# Side-chain replacements in a minibinder against single-stranded DNA-binding protein

The target is a single-stranded DNA-binding protein from Gammaproteobacteria.

Target sequence: MASRGINKVILVGNLGQDPEVRYMPNSNAVTTLSIATSESWRDKQTGEMKEQTEWHRVVLFGKLAEVASEYLRKGSQVYIEGQLRTRKWQDQHGQDRYSTEVVVNVNGSMQMLGSRQHSGSPSSDRKA

Starting binder: PHFETFEEYAAWGLRMMLAIWALRDLADELKENGLASKETVQAMYDRVAAMEDEYYEARDEWAAR

Predicted starting complex, target first:
């Protein structure tokens, strides 16, 4: 298949804050999430467990934006299928800068995951 | 910034990314709607760039630990 390539991102992670929702002039909702994904592994030399996290900006459009804004909260776990979108801009010295986010529209999906312990209230959440 | 624990690094990273995204979004909105001078919008972008530099330097330092 002489394809133009694949632009697909899959994330499973937890929200760092409540969703931020906005409405466009045509009344369509746009919701932005901050999602943490973390990886841990055992260091082969020391035997210690190491951990790293990445924060992702996820922007949802349409009905998924409305659902996300209504039902997700800080700490919620979510499954995301979206695509990368990168925008170039320049600083005052002419140096290129890039902003990348994950966009979820009609070709993507979002699913709330409710089976983890941090989804419960007193079991606290995340950070501890 | 200097971090003792993963939790401190992760929390700082979230705060920085949220601030970077918010300032850039505001600058974009002001520029697109003509609500601020070109000089003001550019100063906001320059601040975003400085914050991004700080974030990535700290991330690289953390990864090297």

All the structures and binding outcomes here come from computation, and none has been measured.

## A49D

Binder Ala49, in helix 2, has no assignable contacts, because the starting template cannot be placed reliably on the target. Given A49D, the binder is predicted to bind worse. Its placement stays uncertain, so the structure offers no explanation.

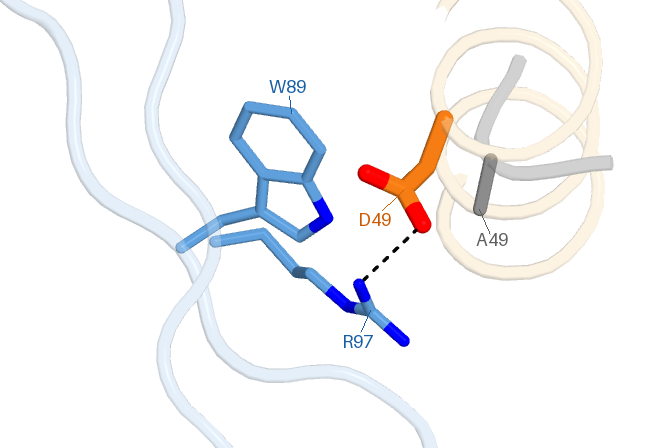
A49D near target Trp89 and Arg97, with the old side chain gray, the new one orange and target residues blue. These views use one predicted model apiece and draw its polar contacts as dashes; the text follows the consensus of the predictions, so the two can differ.

## A63R

Ala63, near the end of helix 2, likewise has no known partner. Once A63R is made, the binder is predicted to grip more tightly. The complex is now well defined, with Arg63 forming a salt bridge to target Glu39 and lying against Gln52. The charge pair probably anchors this end of the helix. This design becomes the template.

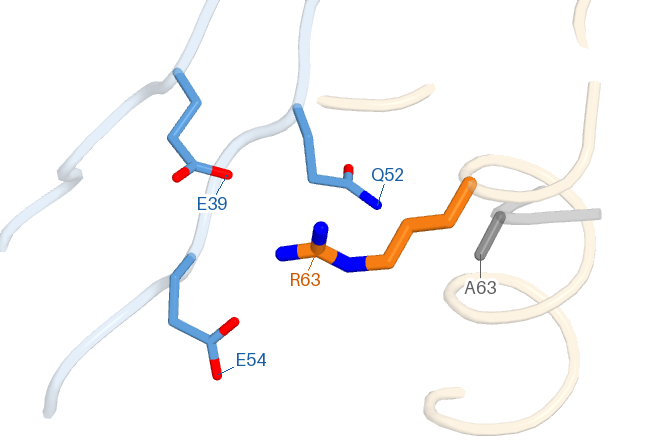
A63R with target Glu39, Gln52 and Glu54.

## Y9N

Tyr9, in helix 1, rests on target Gln52 and hydrogen-bonds to it. Predicted binding by the Y9N design resembles that of the template. Asn9 finds no lasting partner, but binder Arg59 and Trp62 settle against Gln52, perhaps compensating. The template keeps Tyr9.

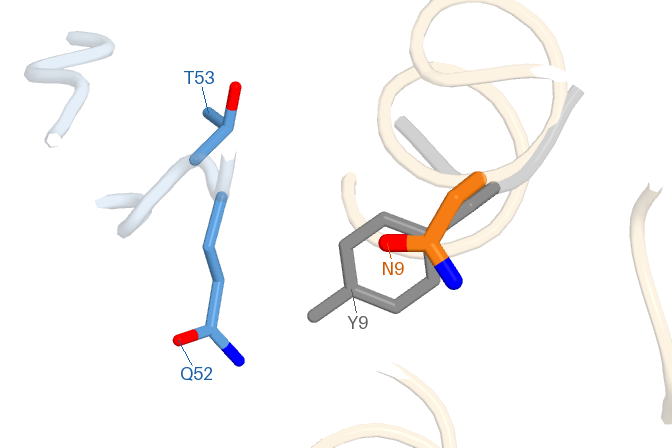
Y9N with target Gln52 and Thr53.

## F6T

Phe6, in helix 1, lies across target Glu51, Gln52 and Thr53. Introduced into the template, F6T produces no net change in modelled binding and is not kept. Thr6 reaches only Glu51, while binder Ala10 gains a backbone hydrogen bond to target Trp55. The aromatic ring seems dispensable.

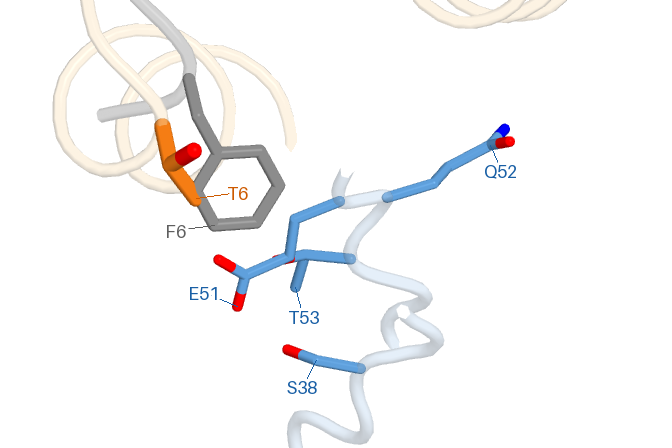
F6T with target Ser38, Glu51, Gln52 and Thr53.

## Y55D

Binder Tyr55, in helix 2, only grazes target Trp55. With Y55D, the binder is expected to bind worse, and it no longer docks in a dependable way. So faint a contact hardly explains this; aspartate's charge or poor helix propensity may be responsible.

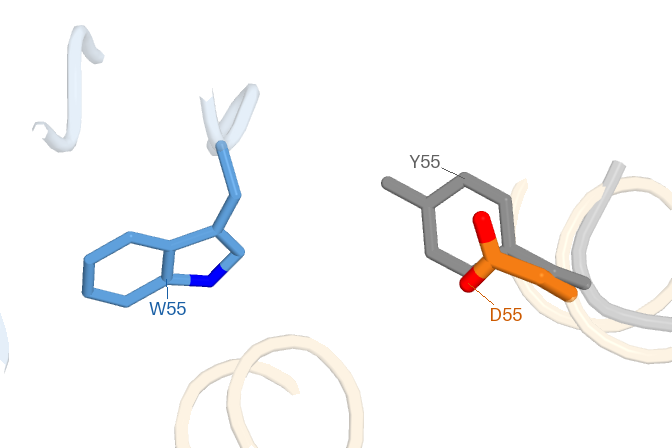
Binder Y55D beside target Trp55.

## A49V

In the current template, Ala49 nestles against target Trp89 and Arg97. Once A49V is made, the predicted grip is looser. The binder loses its defined position, plausibly because a branched side chain crowds a spot that fits a methyl group.

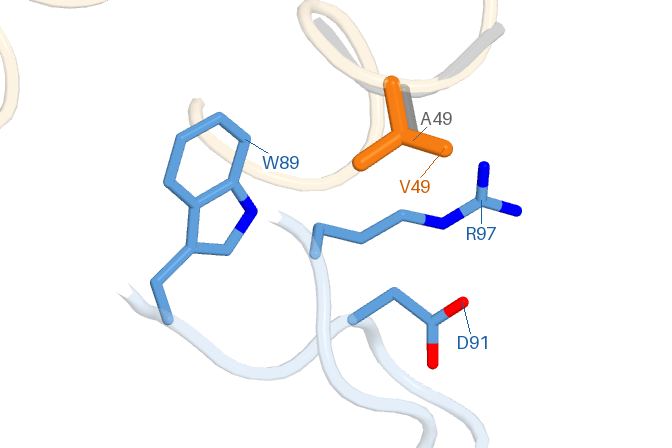
A49V with target Trp89, Asp91 and Arg97.

## D53Q

Asp53, one turn further along helix 2, forms a salt bridge with target Arg97. Computed binding by the D53Q design trails the template's, and the docking becomes uncertain. Glutamine can hydrogen-bond but is neutral, which suggests that the negative charge matters.

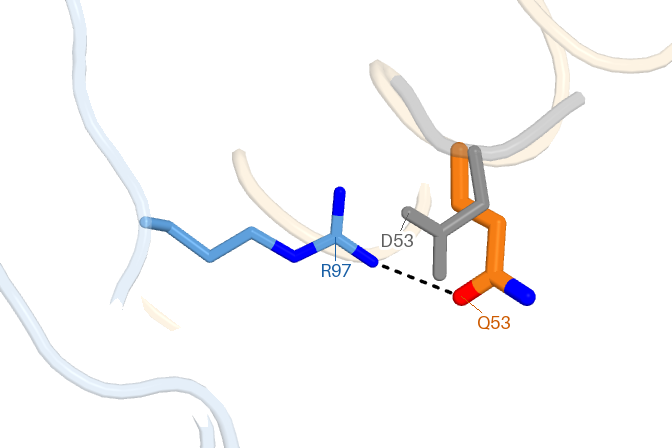
D53Q with target Arg97.

## F6N

Phe6 again starts out covering target Glu51, Gln52 and Thr53. F6N produces a large gain in predicted binding. Asn6 stays against Glu51 and Gln52 and hydrogen-bonds to both the backbone and side chain of Thr53. Binder Ala10 also settles on Thr53 and bonds through its backbone to target Trp55.

That last bond appeared with Thr6 too, without benefit, so the amide's own bonds are the likelier cause. Able to donate and accept, an amide suits the exposed polar groups of a strand. This design is the new template.

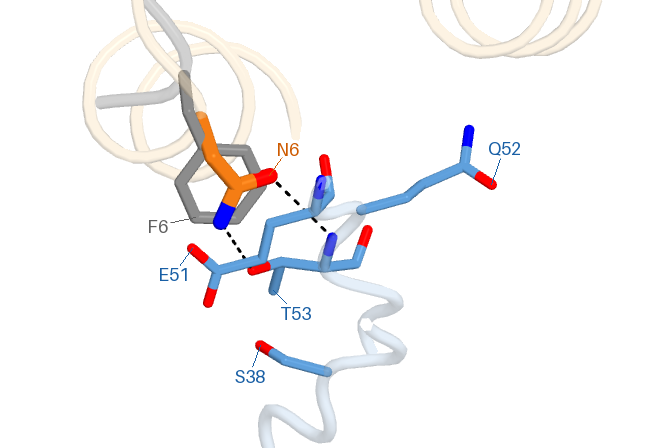
F6N with target Ser38, Glu51, Gln52 and Thr53.

## A10R

Ala10 sits one helical turn from Asn6, touching target Thr53 and bonded to Trp55. If given A10R, the binder is predicted to bind far worse. Arg10 adds a salt bridge to target Glu51 and packing on Trp55, but Asn6 loses both bonds to Thr53. The new contacts apparently cost more valuable ones.

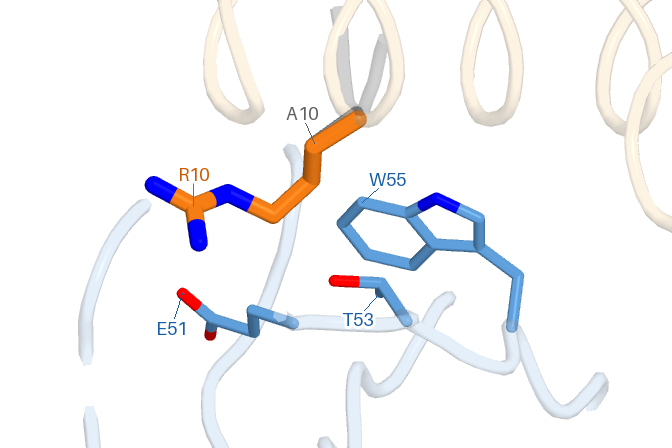
A10R with target Glu51, Thr53 and Trp55.

## R63W

Arg63 now pairs with target Glu39, leans on Trp41 and Gln52, and hydrogen-bonds to Gln52. Once R63W is made, the modelled grip is far looser. Trp63 still meets Gln52 and reaches Glu54, but the salt bridge and Trp41 contact vanish. Since alanine is also predicted to fare worse here, arginine's charge and reach probably both count.

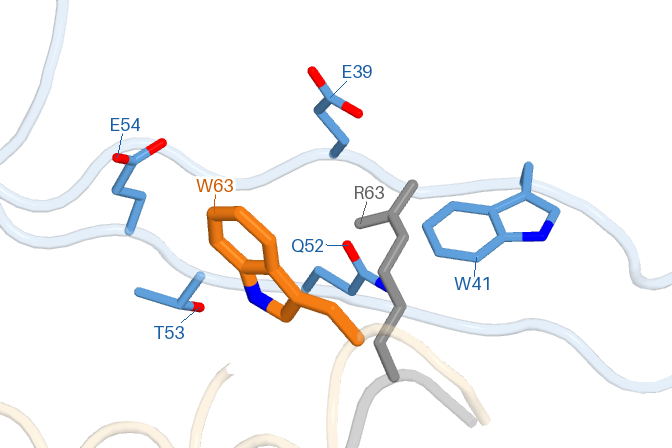
R63W with target Glu39, Trp41, Gln52, Thr53 and Glu54.

## Y55L

Binder Tyr55 still just brushes target Trp55. Predicted binding by the Y55L design matches the template's, and tyrosine stays. Leu55 makes no persistent contact, so the earlier loss more likely reflects aspartate itself than the missing ring.

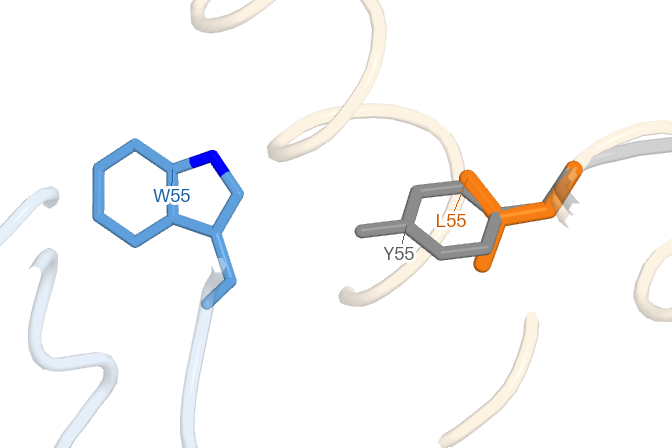
Binder Y55L beside target Trp55.

## R24L

Arg24, in helix 1, touches and hydrogen-bonds to target Ser99, but lies close to the positive charges of target Arg57 and Arg87. R24L produces a gain in computed binding. Leu24 packs against Arg87 and Trp89, and neighboring binder Asp25 gains a salt bridge to Arg87. Relieved repulsion and nonpolar packing seem to outweigh the lost hydrogen bond. This design becomes the template.

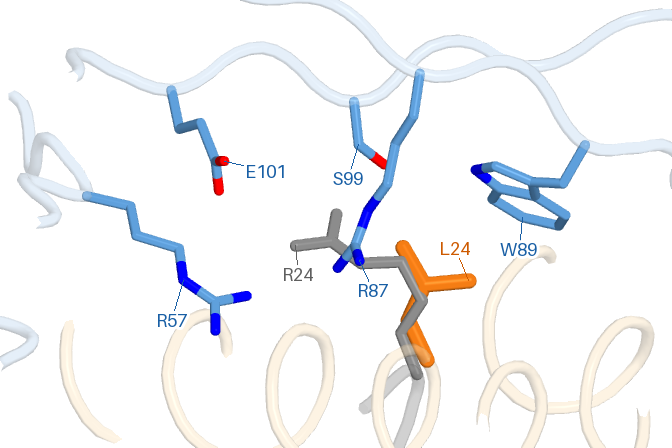
R24L with target Arg57, Arg87, Trp89, Ser99 and Glu101.

## D25L

Asp25 bridges target Arg57 and Arg87. Given D25L, the binder is expected to bind worse. Leu25 gives up both salt bridges for a glancing contact with target Arg22. Leucine presumably helps next door partly by removing a repelling charge, whereas here it removes an attracting one.

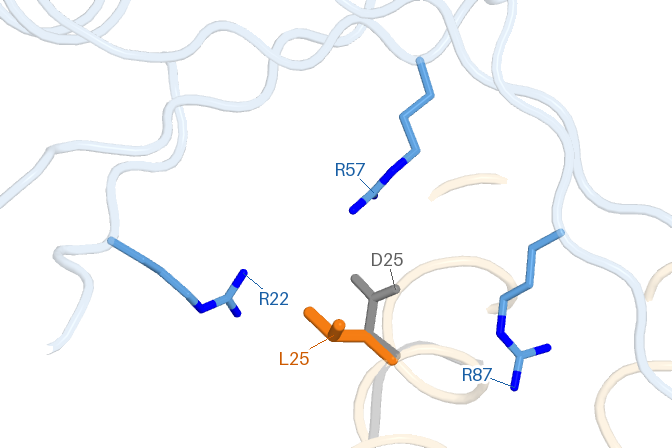
D25L with target Arg22, Arg57 and Arg87.

## A49M

Ala49 now rests on target Trp89, its backbone hydrogen-bonded to Arg97. Once A49M is made, the expected grip is looser. Met49 touches Trp89, Asp91 and Arg97, but the backbone bond is gone. Aspartate, valine and methionine all falling short suggests that the helix must approach closely here.

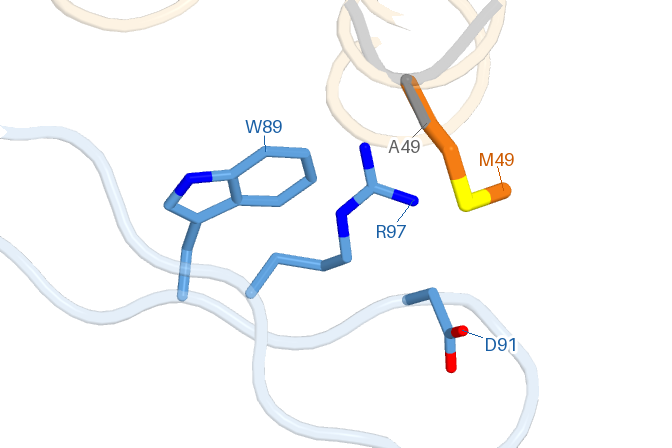
A49M with target Trp89, Asp91 and Arg97.

## A10N

Ala10 retains its contacts with target Thr53 and Trp55. Modelled binding by the A10N design falls far behind the template's. Asn10 makes its own hydrogen bond to Thr53, while Asn6 loses both of its bonds to that residue. The two amides may compete for one partner.

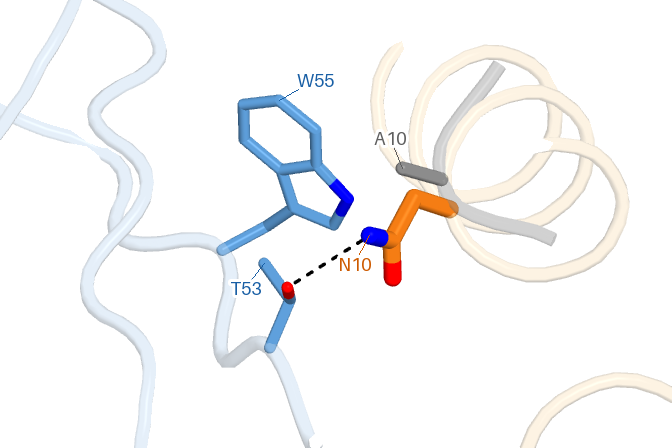
A10N with target Thr53 and Trp55.

## Y9L

In this template, Tyr9 merely skims target Gln52 and Thr53. Y9L produces no net change in predicted binding and is not adopted. Leu9 has no consistent partner, and the distant bond from binder Ala49 to target Arg97 drops out. As with asparagine, the result suggests a peripheral position.

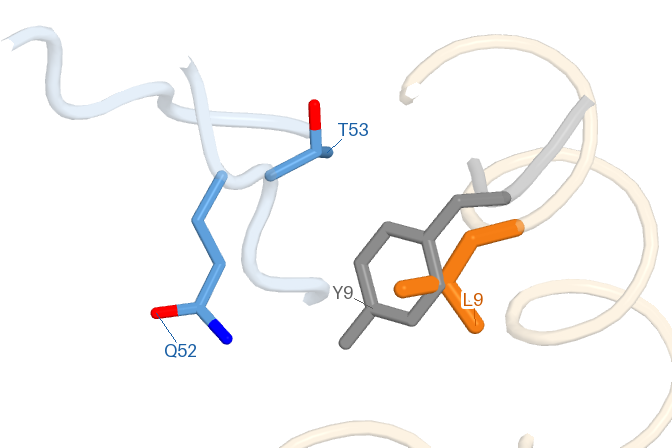
Y9L with target Gln52 and Thr53.

## N6K

Asn6 holds target Thr53 by two hydrogen bonds and touches Glu51 and Gln52. With N6K, the binder is predicted to bind far worse. Lys6 forms a salt bridge with Glu51 but leaves Thr53 and Gln52. A flexible charge pair seems a poor substitute for the short amide's precise bonds.

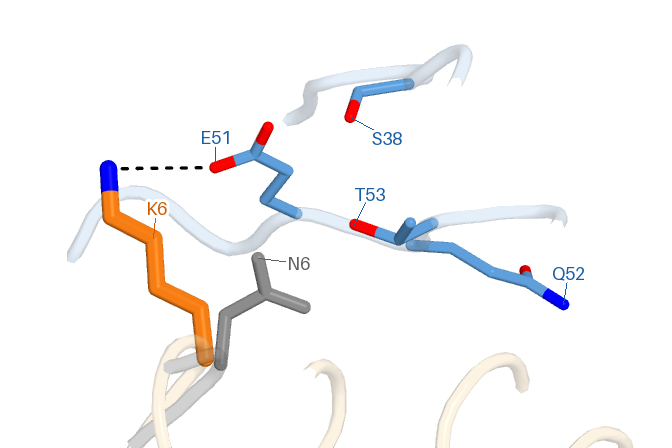
N6K with target Ser38, Glu51, Gln52 and Thr53.

## A10I

Ala10 again begins against target Thr53, bonded to Trp55. Once A10I is made, the predicted grip is looser. Ile10 adds packing on Trp55, but Asn6 loses Glu51, Gln52 and its bond to the Thr53 backbone. All three larger residues break that bond, so alanine probably serves by leaving room.

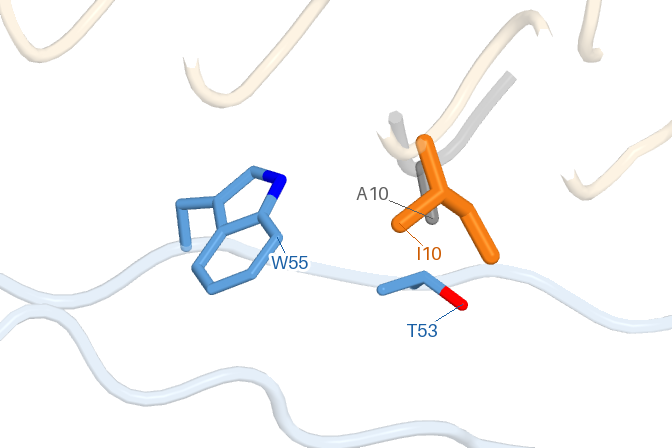
A10I with target Thr53 and Trp55.

## The final design: F6N/R24L/A63R

The best design carries three replacements, has a confidently modelled interface, and is predicted to bind far better than the starting binder.

Final binder: PHFETNEEYAAWGLRMMLAIWALLDLADELKENGLASKETVQAMYDRVAAMEDEYYEARDEWRAR

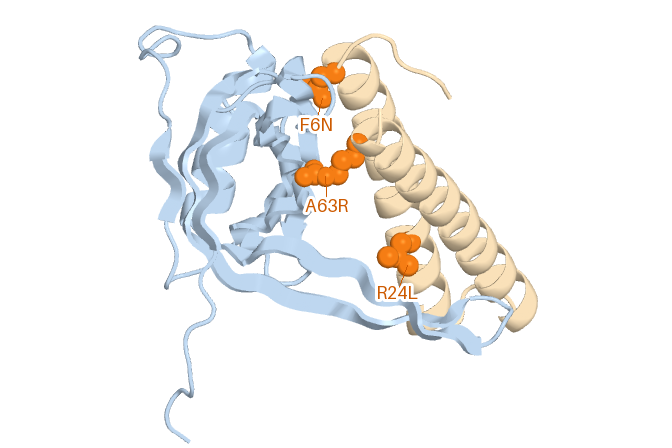
The final complex, with the target pale blue, the binder pale orange and the changed side chains as orange spheres.

## What this target wants from a binder

Along the target strand from Glu51 to Trp55, the predictions favor close hydrogen bonding: asparagine at binder position 6 to engage Thr53, and alanine at 10 to leave it space. Nearby, arginine at 63 suits target Glu39, Trp41 and Gln52.

Around the target's arginines, they favor acidic and nonpolar side chains: Asp25 facing Arg57 and Arg87, Asp53 facing Arg97, and Leu24 and a small Ala49 against Trp89. Binder Leu14, Trp21, Tyr45, Val48, Glu52 and Trp62 are among the other modelled contacts, though none was varied. Positions 9 and 55 accept leucine with little predicted effect.

The predictions argue against enlarging Ala10 or Ala49, placing positive charge at 24 or aspartate at 55, and removing the charges at 25, 53 or 63. Nor do they reward a new salt bridge to Glu51 that costs Asn6's hydrogen bonds to Thr53.